Student: The target is a bacterial STAS domain-containing protein, with this sequence: MTGPMPQVTTFAIRGPLARADLPALYERFCDMLHASDADVVLCDVGGIAPDAVAIDALARMQLAAQRNRCQVRLRNASLPLLQLVGFMGLSDVLPDGR

The starting minibinder has this sequence: SEKALIKYNKRRMADEIEKLEKSGDPEAKETAKKNKKVFKELAKTRKENPDISFSDYLDVMEALAKKYQ

Folding the sequences together gives this model.
């Protein structure tokens, strides 16, 4: 449920990401979603490389957020990362929140 | 599941390509052409590797995106 003002929380991804990091990252993100009444999560991605590992993480995270009626917005995203997000058709669900 | 994630990606890419084609913007139409080439090659990859993991699928997609820059 959203009030008149959106409830906002933050989530930081500490880079760099390796594929082995993804299960723990996802678990931590889902724990935050379940503990929070947030309508929006500002996800700091400034430390991650614009690669398939990053997209794997973000795709899974935004789907989890969607199931919890929560929007993910990206903060500090590099231009190459935003280009990959757009290429995947994910810009609408992972908007740049600058 | 892995197949559900790939299916989701397919829907998102198809929707984005359609949106770009309908925009009327010449630059968007060029982007749509590039995205269509990747979309078709990813479809071929899935046919040839029906049990492909989402991780491997994304590796292929990243390589194709760089190929068609």
């Amino acid at each position: 449920m959203t009030g008149p003002m959106p409830q906002v929380t933050t989530f930081a991804i500490r880079g760099p990401l390796a594929r082995a990091d993804l299960p723990a990252l996802y678990e931590r993100f889902c724990d935050m979603l379940h503990a929070s009444d947030a309508d929006v999560v500002l996800c700091d991605v400034g430390g991650i490389a614009p690669d398939a590992v990053a997209i794997d993480a973000l795709a899974r995270m935004q789907l989890a957020a969607q199931r919890n009626r929560c929007q993910v917005r990206l903060r500090n995203a590099s231009l190459p990362l935003l280009q990959l997000v757009g290429f995947m058709g994910l810009s609408d669900v992972l908007p740049d929140g600058r | 599941s892995e197949k559900a994630l790939i299916k989701y990606n397919k829907r998102r890419m198809a929707d984005e390509i359609e949106k770009l084609e309908k925009s009327g913007d010449p630059e968007a139409k060029e982007t749509a052409k590039k995205n269509k080439k990747v979309f078709k090659e990813l479809a071929k990859t899935r046919k040839e590797n029906p049990d492909i993991s989402f991780s491997d699928y994304l590796d292929v997609m990243e390589a194709l995106a760089k190929k068609y820059q």

All the structures and outcomes we discuss are computed predictions, and none has been measured in an experiment.

What happens with the binder swap A65L?

Tutor: It is favored by the calculation and becomes the parent sequence, on which further swaps are made. Position 65, in the binder's third helix, rests against target F87 before and after, and leucine probably covers that aromatic ring better than alanine does. Elsewhere, binder L58 gains contact with target A52, while binder K19 loses its salt bridge to target D92.

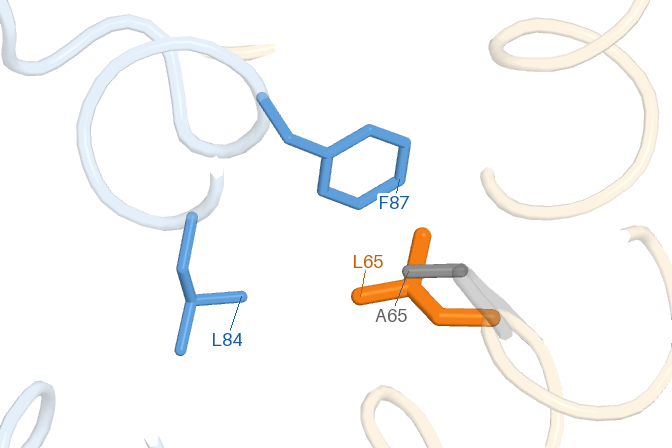
A65L is shown near target L84 and F87, with the old side chain gray, the new one orange and target residues blue. Dashes in these pictures mark polar contacts in a single prediction; the text counts only contacts that most of the models share.

Student: What about R12M+E16R+L58P?

Tutor: The calculation strongly disfavors it and finds no reliable bound arrangement. In the parent's first helix, R12 hydrogen-bonds to the backbone of target G89 and pairs with target D92, while E16 lies against G89. Binder L58, in the third helix, meets target A52, I55 and D56. Proline could distort that helix, and methionine cannot form a salt bridge, but these effects are not separated here.

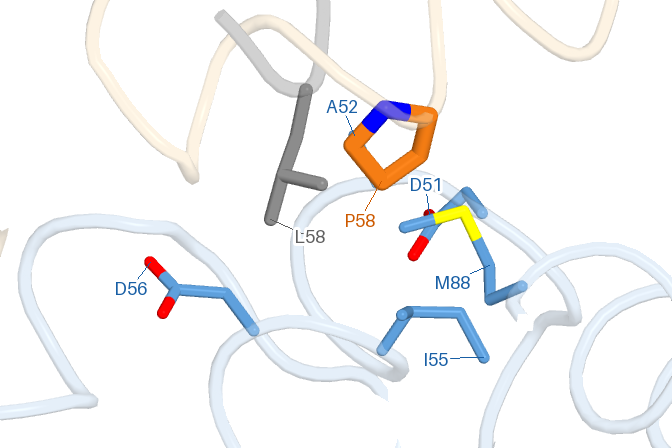
L58P is shown with target D51, A52, I55, D56 and M88.

Student: How does N9S fare?

Tutor: This swap is favored, so it joins A65L in the parent sequence. Both asparagine and serine at this first-helix position only graze target M88, and the contacts do not explain the gain.

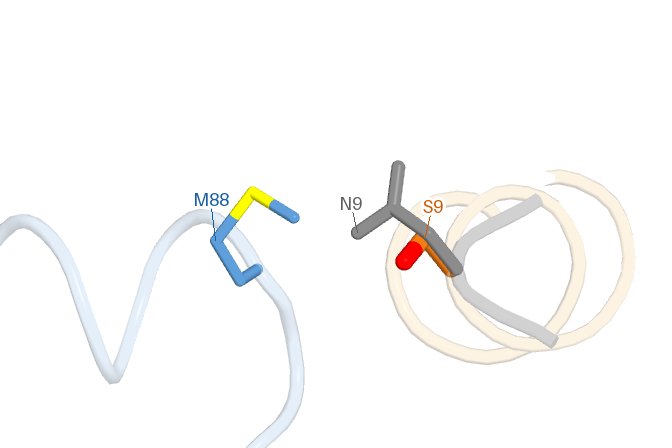
N9S is shown beside target M88.

Student: And L58A+M61A+L65I?

Tutor: That variant is strongly disfavored. All three swaps sit in the binder's third helix. L58 reaches target A52, I55, D56 and M88, whereas A58 keeps only A52. Binder position 61 retains target M88 but loses F87, which I65 still touches. Shrinking two neighboring hydrophobic side chains may leave the interface underfilled, though no single swap can be blamed from this variant.

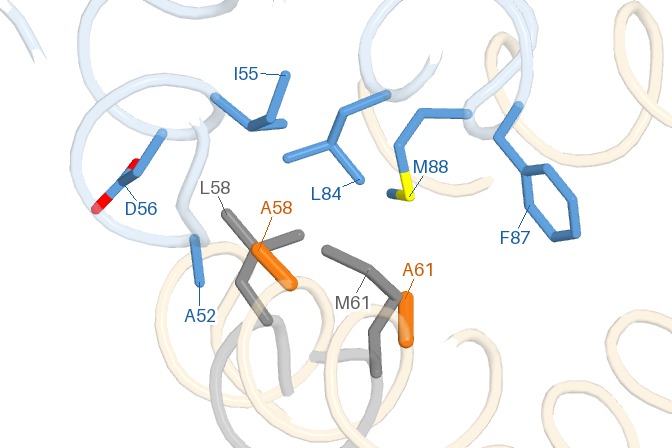
L58A and M61A are shown with target A52, I55, D56, L84, F87 and M88.

Student: What does L58A do alone?

Tutor: The calculation strongly disfavors it too. Again the alanine touches only target A52, and binder Y8 loses its hydrogen bond to target Q62. With the rest of this parent unchanged, the binder apparently fails to make up for the packing that leucine supplies.

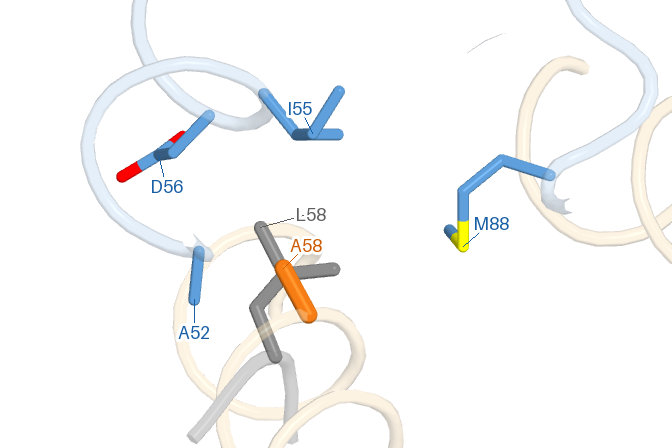
L58A is shown with target A52, I55, D56 and M88.

Student: How about E2K+M13R+S55A?

Tutor: It is disfavored, and the parent stays. In the binder's first helix, E2 forms a salt bridge with target R60, whereas K2 puts a like charge beside it. Binder M13 contacts target F87 and M88, but R13 keeps only M88. In the third helix, A55 lacks the hydroxyl that hydrogen-bonds to target R19. Any of these changes could contribute.

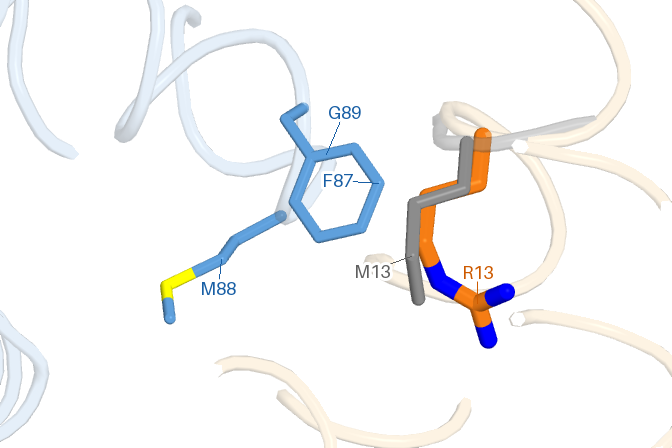
M13R is shown near target F87, M88 and G89, with the old binder overlaid on the new pose.

Student: What is the outcome for F54K?

Tutor: It is strongly disfavored, and the binder can no longer be placed with confidence. F54, in the third helix, lays its ring against target D56 and A59. Lysine might seem a good partner for that aspartate, but the result suggests that the site needs a broad nonpolar surface more than an opposite charge.

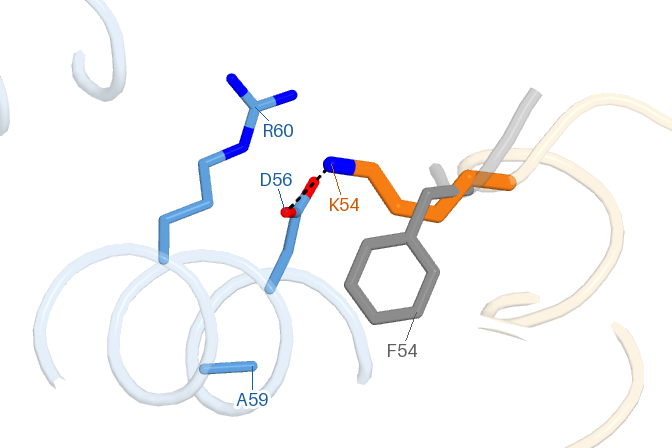
F54K is shown with target D56, A59 and R60.

Student: And Y8V+F54D+S55D?

Tutor: The calculation strongly disfavors this combination, which yields no dependable complex. In the parent, first-helix Y8 hydrogen-bonds to target Q62 and rests on target L63 and L90, while binder S55 bonds to target R19. The swaps remove two aromatic rings and would put two negative charges near target D56. Lost packing and repulsion are both plausible causes.

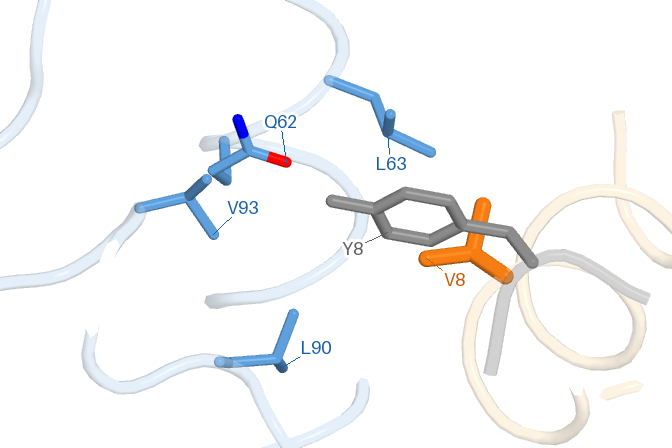
Y8V is shown near target Q62, L63, L90 and V93, with the variant overlaid on the parent's pose.

Student: What does E16Q do?

Tutor: It is neither favored nor disfavored, so the parent keeps E16. Glutamine lies against target G89 as glutamate does. The two are similar in size, which suggests that the negative charge matters little here.

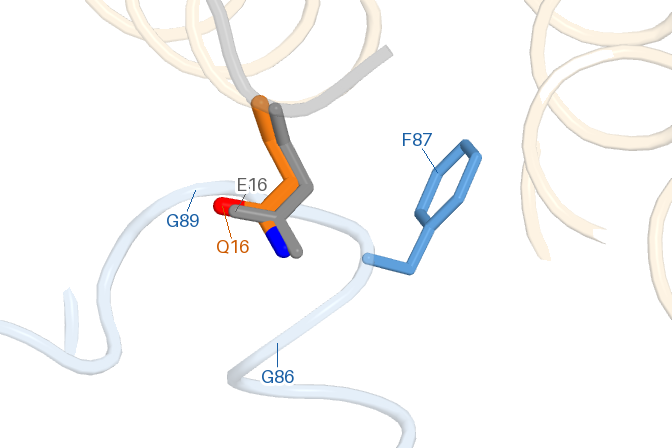
E16Q is shown with target G86, F87 and G89.

Student: How does S9N+N35H+L65M turn out?

Tutor: It comes out strongly disfavored, although the contacts hardly show why. Binder position 9 still grazes target M88, second-helix H35 meets target F87 as N35 does, and M65 keeps F87 while adding target L84. S9N undoes an earlier gain and probably accounts for some of the loss, but the shares of the three swaps are unknown.

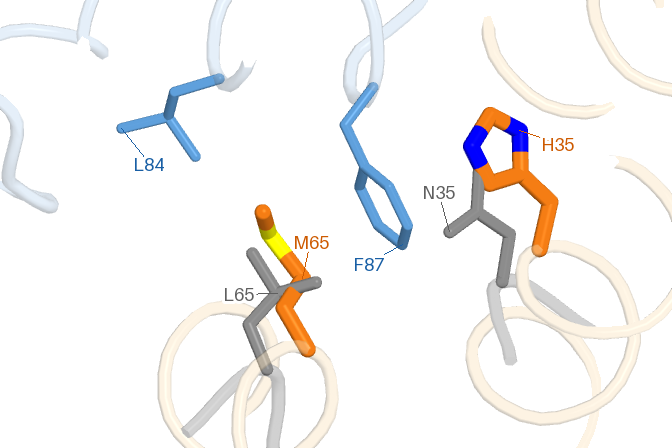
L65M and N35H are shown with target L84 and F87.

Student: What about E48K?

Tutor: The calculation is essentially indifferent, and the swap is not kept. Neither residue at this second-helix position makes a lasting contact with the target, which probably explains why a charge reversal is tolerated.

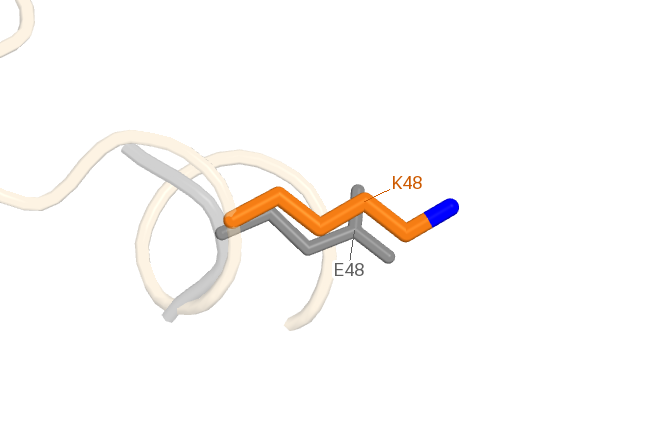
E48K is shown with no target residue near enough to draw.

Student: And L5I+F54E+D59K?

Tutor: This variant is strongly disfavored, with no trustworthy binding pose. In the parent, first-helix L5 lies against target R60 and L63, and third-helix D59 forms a salt bridge with target R19. Binder K59 would face that arginine with a like charge, while E54 would replace a ring with an acid beside target D56. Either could be costly, and the effect of L5I cannot be told apart from theirs.

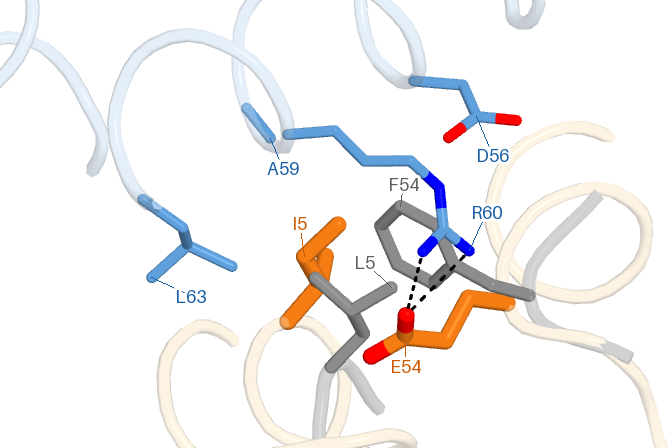
L5I and F54E are shown with target D56, A59, R60 and L63.

Student: What happens with Y8L?

Tutor: It comes out about level with the parent, which keeps Y8. Leucine gives up tyrosine's hydrogen bond to target Q62 and its contacts with L63 and L90, only brushing target G89 and V93. Other contacts shift too: binder R12 loses its bond to the target backbone, while binder S9 and S55 gain hydrogen bonds to the target's M88 backbone and R60, respectively. These gains may offset the losses.

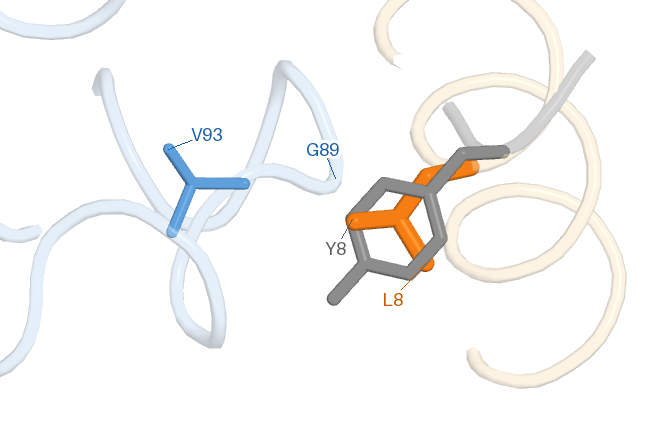
Y8L is shown near target G89 and V93, with the old binder overlaid on the new pose.

Student: How does L5N+F54Q+D59T fare?

Tutor: The calculation strongly disfavors it and cannot settle on a bound structure. Binder positions 5 and 54 trade hydrophobic side chains for polar amides, and T59 cannot keep the salt bridge to target R19. This fits a need for nonpolar packing at 54, although the other two swaps may matter as well.

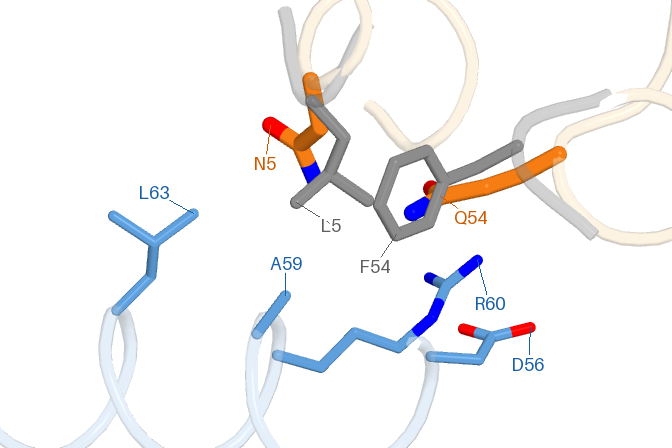
F54Q and L5N are shown near target D56, A59, R60 and L63, with the variant overlaid on the parent's pose.

Student: And S55N?

Tutor: The calculation has no real preference, so S55 stays. Asparagine still rests against target R19 but lacks serine's hydrogen bond to it. That bond therefore seems dispensable, at least while the side chain remains in contact.

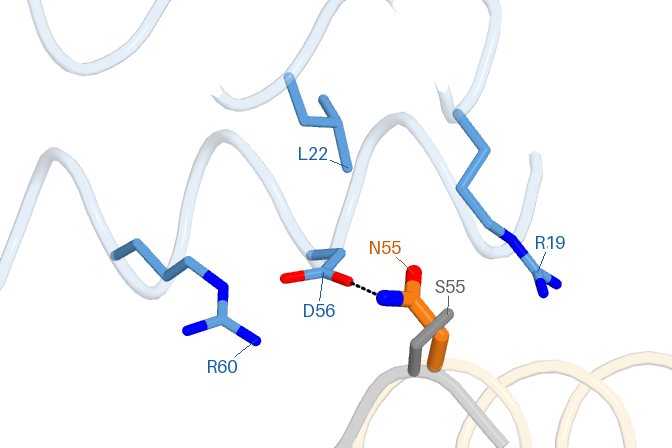
S55N is shown with target R19, L22, D56 and R60.

Student: What about E16Q+L58A+L65I?

Tutor: This combination is favored by the calculation, and all three swaps enter the parent sequence. Binder Q16 stays against target G89. A58 now reaches target I55 and D56 as well as A52, and I65 touches target L84 along with F87. Binder K34 gains contact with F87, while binder M13 and M61 lose it, and M61 also leaves target M88.

Alone, L58A is strongly disfavored and E16Q is neutral, so context matters. Perhaps the third helix settles differently here, letting alanine reach a surface it otherwise misses. The disfavored L58A+M61A+L65I differs only at positions 16 and 61, which hints that M61 is needed for this arrangement, though Q16 could also contribute.

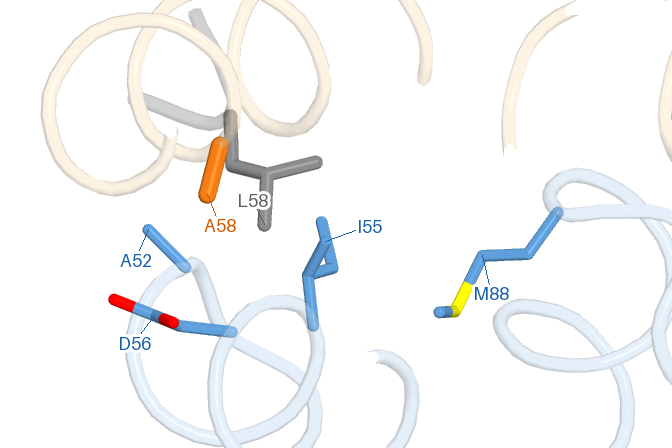
L58A is shown with target A52, I55, D56 and M88.

Student: What does I65V do?

Tutor: It is disfavored, so I65 remains. Valine still meets target L84 and F87, but binder K34 and Q69 both lose contact with F87. The slightly larger isoleucine probably supports better packing around that ring.

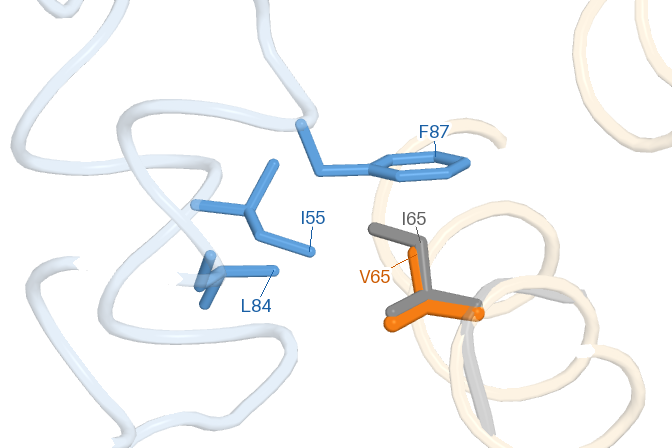
I65V is shown with target I55, L84 and F87.

Student: And D59F?

Tutor: The calculation strongly disfavors it. Phenylalanine touches target A52 but gives up the salt bridge to target R19. The binder's own D56 pairs with R19 instead, and binder S55 moves its hydrogen bond from R19 to the target's D56. Binder Y8 also loses its bond to target Q62, and K34 its contact with target F87. The new contacts apparently cannot replace the original charge pair.

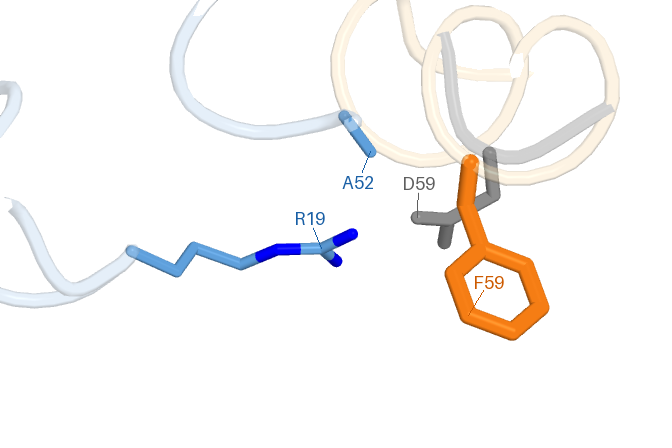
D59F is shown with target R19 and A52.

Student: Which design is best overall?

Tutor: It is the one carrying N9S+E16Q+L58A+A65I relative to the start. The calculation strongly favors it over the starting design and predicts its interface with confidence.

Its sequence is: SEKALIKYSKRRMADQIEKLEKSGDPEAKETAKKNKKVFKELAKTRKENPDISFSDYADVMEALIKKYQ

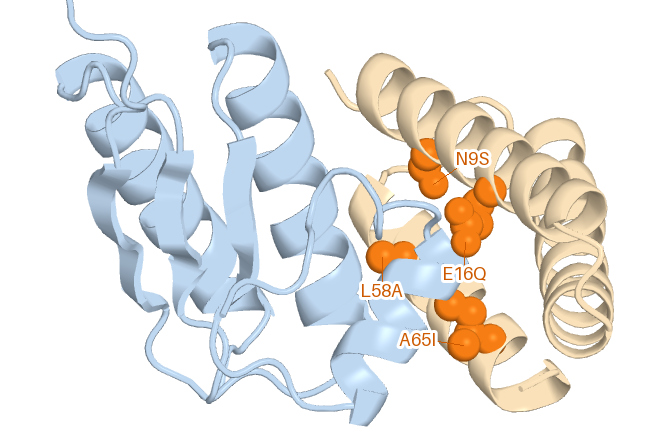
The whole final complex is shown with the target pale blue, the binder pale orange and the side chains that differ from the start as orange spheres.

Student: What does this target want from a binder?

Tutor: The predictions point most clearly to the binder's third helix. They favor phenylalanine at 54 against target D56 and A59, aspartate at 59 facing target R19, and a sizable aliphatic residue at 65 against target F87, where leucine beats alanine and isoleucine beats valine. Position 58 appears to need contact with target A52, I55 and D56. Leucine provides it, while alanine is favored only alongside Q16, M61 and I65.

In the first helix, the predictions favor serine over asparagine at 9. The best design also keeps E2 paired with target R60, L5 against target L63, R12 bonded to the target's G89 backbone and M13 on target M88, though none of these is varied alone. Y8L, E16Q, E48K and S55N are each tolerated.

The predictions argue against charged or polar residues at 54, losing the acid at 59 and shrinking hydrophobic side chains in the third helix without compensation. Less directly, they also discourage proline in that helix and positive charges facing target R19 or R60.